# Mutations at the interface between a minibinder and Acidaminobacter thioredoxin

The binder, a 68-residue miniprotein, covered a largely nonpolar surface of thioredoxin from Acidaminobacter, formed by a short helix and the loops on either side.

Target sequence: MPNLMIPIESKAHLTQLLESEEILVVYFSSVDCSVCHSVRPKLEALLSEVPVKIAQVESTKFVDIAGQHLIFAMPTVLIFQEGKEILRESRFIDFQKIERLMSLAFD

Starting binder sequence: SEKEAFDKKFEEAKKYKGIAKIQALFFLFFKTKNKKNQKELYEYIKELIKDYPQAKNVIKILEEKLKQ

The predicted pose of the binder on its target:
Amino acid sequence: MPNLMIPIESKAHLTQLLESEEILVVYFSSVDCSVCHSVRPKLEALLSEVPVKIAQVESTKFVDIAGQHLIFAMPTVLIFQEGKEILRESRFIDFQKIERLMSLAFD
Amino acid sequence: SEKEAFDKKFEEAKKYKGIAKIQALFFLFFKTKNKKNQKELYEYIKELIKDYPQAKNVIKILEEKLKQ
Repeated sequence: MPNLMIPIESKAHLTQLLESEEILVVYFSSVDCSVCHSVRPKLEALLSEVPVKIAQVESTKFVDIAGQHLIFAMPTVLIFQEGKEILRESRFIDFQKIERLMSLAFD
Repeated sequence: SEKEAFDKKFEEAKKYKGIAKIQALFFLFFKTKNKKNQKELYEYIKELIKDYPQAKNVIKILEEKLKQ
């Protein structure tokens, strides 16, 4: 079963997830981004058996969040460990790199 | 008109503060297809970015797009 993304509803919502989750995946996208629409299901499938949450940020709605995280390409995948950014992939997402990181983090 | 719609969006983006302003202007750059409007945004962002070194690589991204 795919690891369905959690739509971020506010900056406080994202902050809560960053604080509660040892590892959090954050997906920056927009409705106008056609590549984002094709990448989303690939990321959800890739992480289907990984015990992480994927937060989805609608970047043009949450410009302050996007600015804070320096989102200058879409899609962008960030991975946080204990609130600290440990991976950043933009536009042409390297899924193998994400998979290797998750394998190391969860055996 | 196209120019009037762009100018309205430009003024809206300028209302953001700090790094969020650069982000809003960056999004507007890629939403407009008009090269004259893109160049106007580029010149504005280039001056503004001097105060935000953490976002400095934005300039290269905008320059590459303008060459296309």

Binder helix 2 lay across target Val63, Ala66, Gly67 and Leu70, and joined helix 4 in surrounding target Phe72. All structures, and all effects on binding, were computed rather than measured. Every mutation was made in the binder, and each trial was compared with the template, meaning the best design up to that point.

## Helices 2 and 4 against the target helix and loop

Trial 1, I19L, was predicted to strengthen binding greatly and became the template. Binder Leu19, in helix 2, rested on target Gly67 and Leu70, just as isoleucine had. The unchanged contacts did not explain the gain, although leucine generally suits a helix better than β-branched isoleucine.

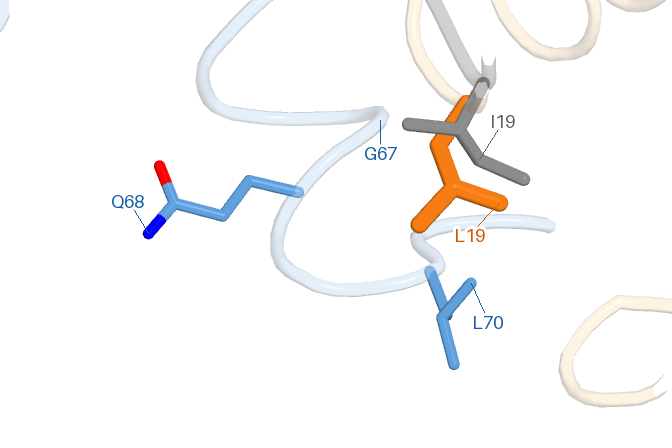
I19L beside target Gly67, Gln68 and Leu70, with the old side chain gray, the new one orange and target residues blue. Dashes in these pictures mark polar contacts in a single prediction; the description keeps to bonds found in a majority of the models.

In trial 2, F26I+Q54T+A55V gave a much lower predicted affinity. Binder Phe26 and Ala55 had flanked target Phe72, while Gln54, in a binder loop, had met target Leu70. The variant could not be placed reliably. Losing an aromatic partner or crowding Phe72 with valine may have contributed.

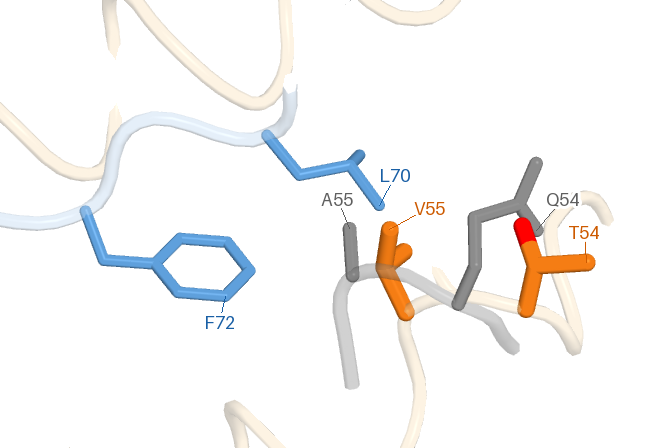
A55V and Q54T near target Leu70 and Phe72.

L19G+Q23F+N57F, in trial 3, was expected to hurt badly. It removed the binder's Leu19 side chain and replaced Gln23, which had touched target Val63, Ala66, Gly67 and Phe72 and hydrogen-bonded to the Ile71 backbone. Binder Asn57, in helix 4, had made no lasting contact. No dependable complex emerged, and the three effects could not be separated.

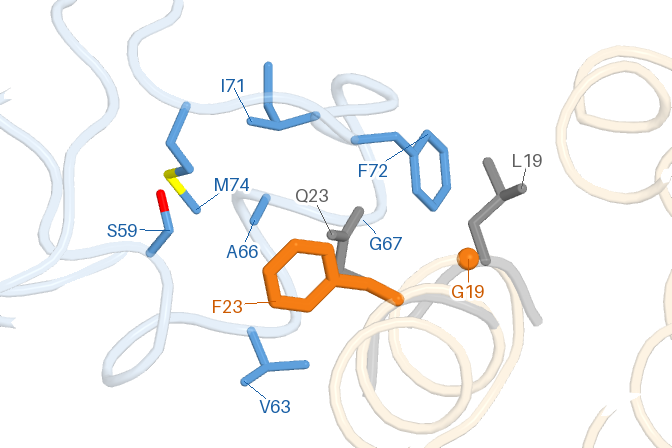
Q23F and L19G with target Val63, Ala66, Gly67, Ile71 and Phe72.

With Q23R+F27A+I61M (trial 4), the design was far less likely to bind, by the model. Besides replacing Gln23, it removed the binder's Phe27 ring from target Ser59, Thr60, Val63 and Met74, and altered Ile61, which had grazed Phe72. The binding mode became uncertain, perhaps because a charge was introduced as nonpolar cover was lost.

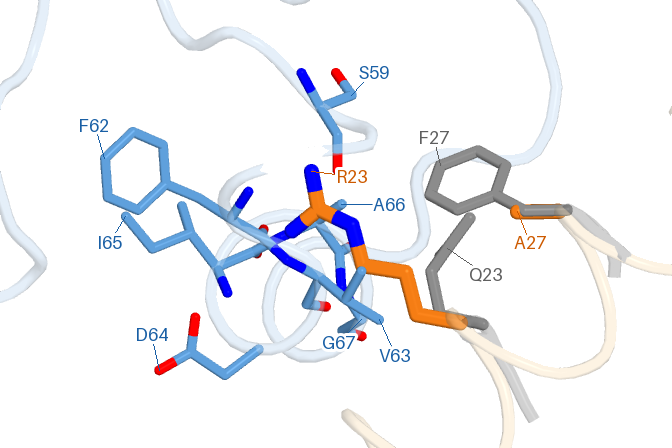
Q23R and F27A laid onto the template's pose, near target Ser59, Val63, Ala66 and Gly67.

## Binder position 19

Trial 5 tested L19G alone, which was predicted to weaken binding severely. Glycine left no side chain to lie on target Gly67 and Leu70, and no clear pose was found. This template apparently depended on leucine's packing, its support for the helix, or both.

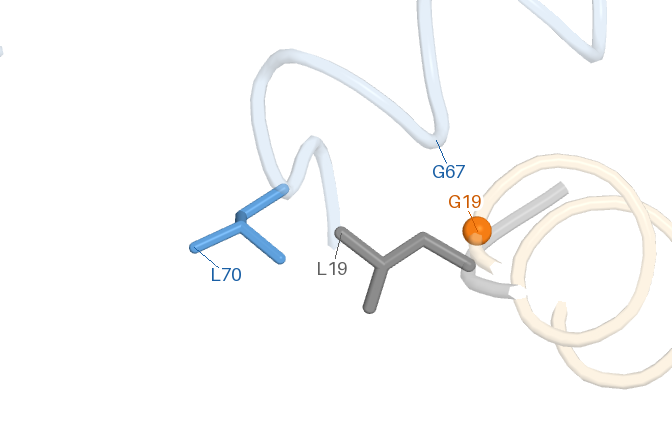
L19G laid onto the template's pose, beside target Gly67 and Leu70.

Predicted affinity was also lower with L19D, in trial 6. The binder adopted a different pose, in which Asp19 touched target Phe72 and formed a salt bridge with Arg91. A carboxylate probably suited the nonpolar Gly67–Leu70 patch poorly, and the new ion pair did not appear to compensate.

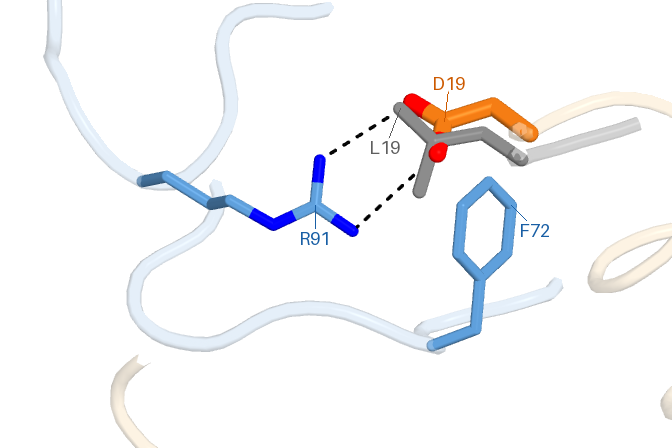
L19D with target Phe72 and Arg91, the old binder laid onto the new pose.

## Around target Phe72

I22V+Q23E+I61L (trial 7) was expected to hurt considerably. All three binder positions had bordered target Phe72, and the variant had no trustworthy placement. Valine shortened one contact, while glutamate lacked the amide with which Gln23 could donate a hydrogen bond to the target backbone. Either might have mattered.

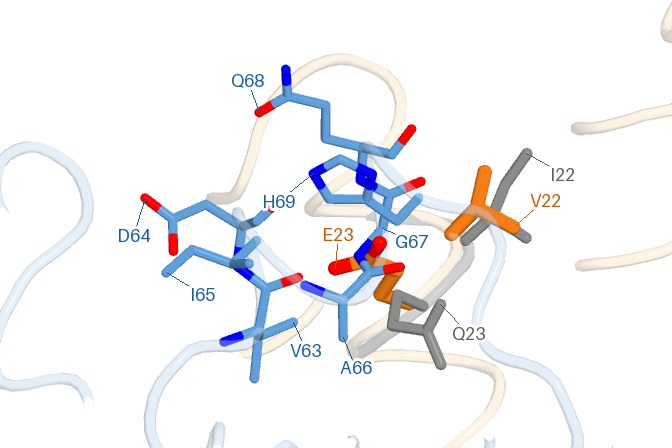
Q23E and I22V laid onto the template's pose, along target residues Val63 to His69.

Trial 8, L19K+I22L+A24V, left the design much less likely to bind, by the model. Lysine brought a charge to the position facing target Gly67 and Leu70. Leucine reshaped the binder's contact with Phe72, and valine enlarged a residue that had only brushed Val63. Without a reliable structure, the cause remained open.

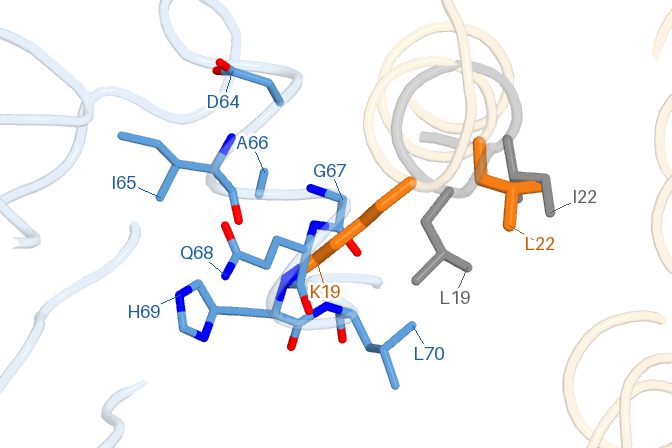
L19K and I22L laid onto the template's pose, along target residues Asp64 to Leu70.

In trial 9, I22T+F26Y+A55R was predicted to weaken binding sharply. Three nonpolar binder residues on target Phe72 gained hydroxyl or charged groups, and the model settled on no pose. Burying such groups against a phenyl ring would plausibly be costly.

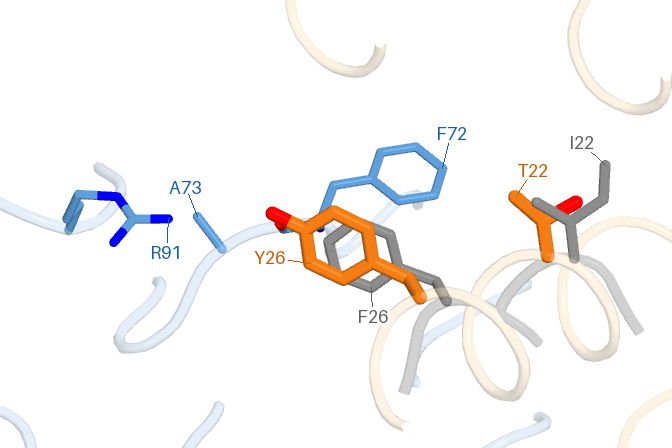
F26Y and I22T near target Phe72, Ala73 and Arg91.

Predicted affinity fell steeply with A24V+F26A+V58T, in trial 10. Binder Phe26 and Val58 had both pressed on target Phe72, while Ala24 had been marginal. The complex was again poorly defined, consistent with the enclosure around Phe72 losing a ring and becoming more polar.

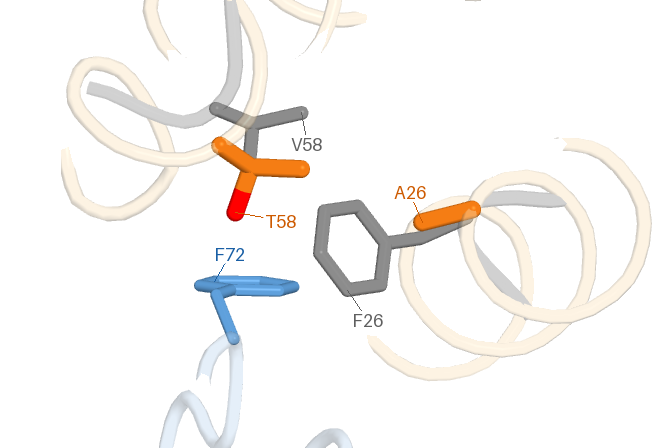
V58T and F26A laid onto the template's pose, beside target Phe72.

## The stretch from target Val63 to Leu70

Trial 11, L19G+Q23F+A55G, was predicted to strengthen binding and became the template. The binder shifted, and its Gly19 made a backbone hydrogen bond to target Asp64. Phe23 covered target Val63 and Ala66, giving up glutamine's hydrogen bond. Gly55 only skimmed Leu70, whereas alanine had contacted Phe72.

Elsewhere, binder Ile22 moved from target Phe72 to Gly67 and Leu70, and Phe26 gained Leu70. Binder Tyr16 and Ala20 lost contact with target Val63 and Asp64, respectively. Ile22 thus seemed to take over the role of Leu19, which could explain why glycine was tolerated here but not in trial 5. No single mutation could be credited.

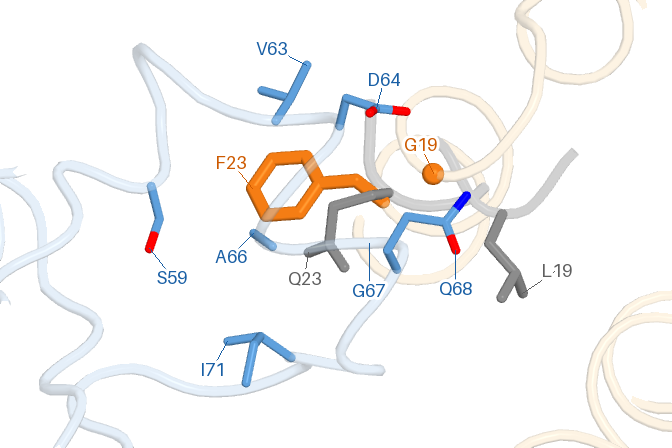
Q23F and L19G with target Val63, Asp64, Ala66 and Gly67.

I22W+F26L+I61V, in trial 12, was expected to hurt substantially. In the new template, binder Ile22 lay on target Gly67 and Leu70, Phe26 spanned Leu70, Ile71 and Phe72, and Ile61 met Phe72. The variant yielded no credible pose. Tryptophan may have been too bulky, or the two smaller residues may have left gaps.

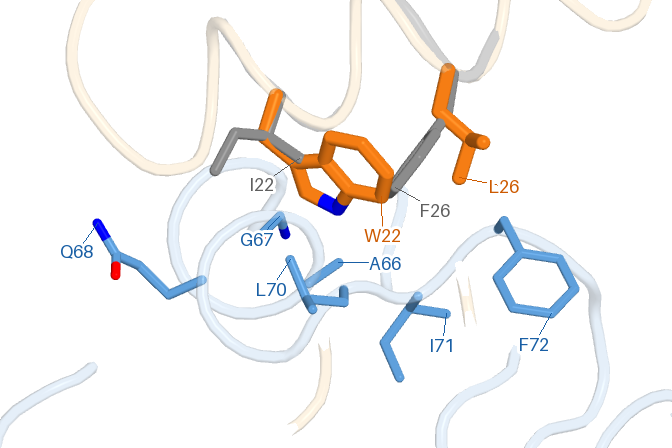
F26L and I22W laid onto the template's pose, along target residues Ala66 to Phe72.

## The edges of the interface

G18D (trial 13) left predicted affinity essentially unchanged and was not retained. Binder Gly18, in the loop before helix 2, had lightly touched target Asp64 and Gln68, and aspartate kept only a faint contact with Asp64. The position was probably exposed enough to accommodate a charge.

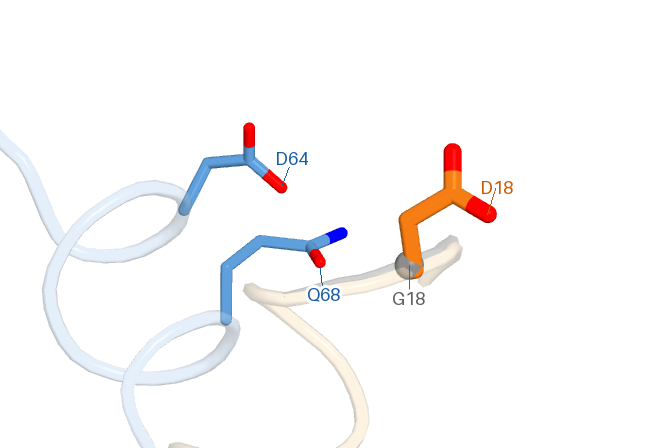
G18D beside target Asp64 and Gln68.

In trial 14, N57F alone was predicted to weaken binding drastically. Although binder Asn57 had no persistent target contact, phenylalanine left the complex without a dependable pose. The contacts offered no explanation, but the result suggested that N57F had also contributed to the loss in trial 3.

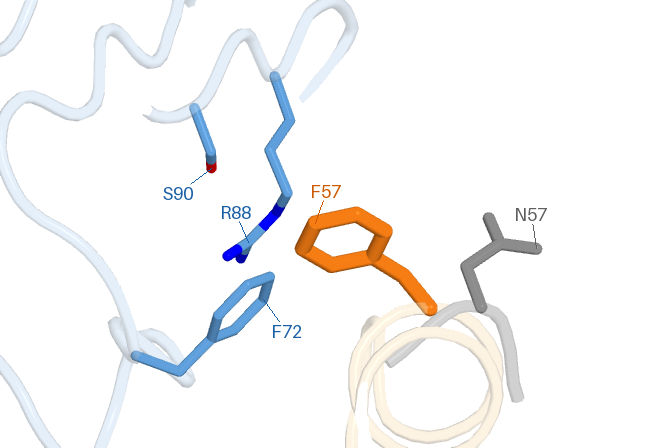
N57F laid onto the template's pose, near target Phe72, Arg88 and Ser90.

G19R+F26M+Y52G (trial 15) gave a far lower predicted affinity. Binder Arg19 lay on target Gly67 and Leu70 instead of hydrogen-bonding to Asp64. Met26 reached only Phe72, and Gly52 lost the contact that tyrosine had made with Leu70 from a binder loop. As the pose shifted, binder Ile22 returned to Phe72, Phe30 left it, and Tyr16 and Ala20 met Val63. Poorer nonpolar coverage of Leu70 was a plausible cause.

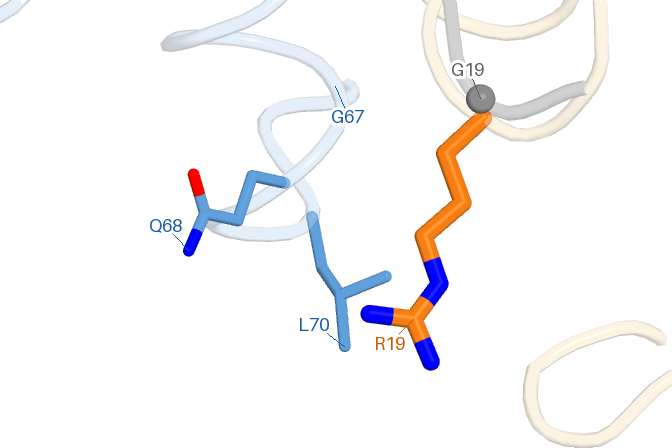
G19R with target Gly67, Gln68 and Leu70, the old binder laid onto the new pose.

Trial 16, E12G+G18D+F27Q, was expected to help and was kept. Binder positions 12, in helix 1, and 27, in helix 2, had no stable target contact before or after, and Asp18 only grazed target Gln68. Because G18D alone had been neutral, the gain probably involved one or both of the other mutations, though the contacts did not show how.

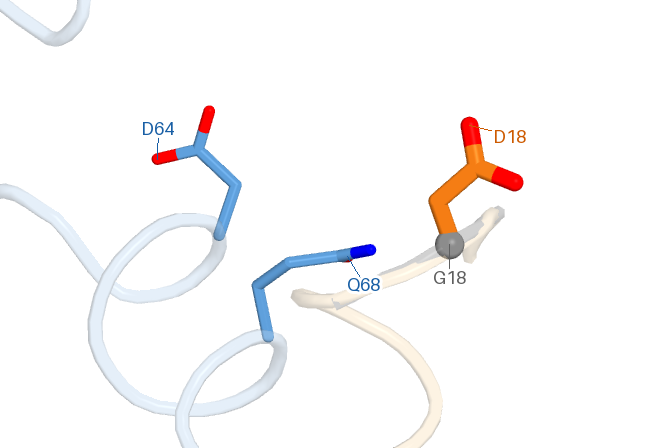
G18D near target Asp64 and Gln68.

## The interface as a whole

The best design came from trial 16 and differed from the start by E12G+G18D+I19G+Q23F+F27Q+A55G. Its predicted affinity was much higher than that of the starting binder, and its interface was modelled with confidence.

Final binder sequence: SEKEAFDKKFEGAKKYKDGAKIFALFQLFFKTKNKKNQKELYEYIKELIKDYPQGKNVIKILEEKLKQ

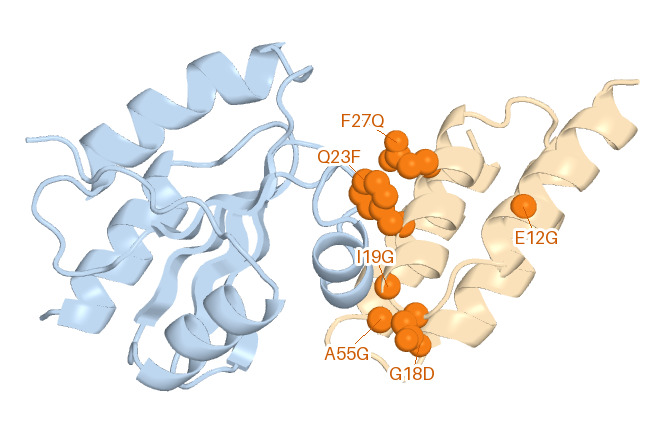
The final complex, with the target pale blue, the binder pale orange and side chains that differ from the start as orange spheres.

The predictions favored close nonpolar coverage of target Leu70 and Phe72. Binder Phe26 and Val58 bridged both, Phe30 and Ile61 added to the cover of Phe72, and Ile22, Ile49 and Tyr52 surrounded Leu70. Binder Phe23 supplied an aromatic face for target Val63, Ala66 and Met74, while Gln54 met Glu85 at the rim.

Target Gly67 appeared to need an aliphatic partner, either Leu19 in the original pose or Ile22 after the shift. Glycine at binder position 19 was favored only alongside Phe23 and Gly55, whereas positions 18 and 27 accepted polar residues in the shifted pose. The predictions argued against phenylalanine at 57 and charge at 19. On the weaker evidence of combined mutations, they also disfavored replacing Ile22 or Phe26, or making the residues around target Phe72 smaller or more polar.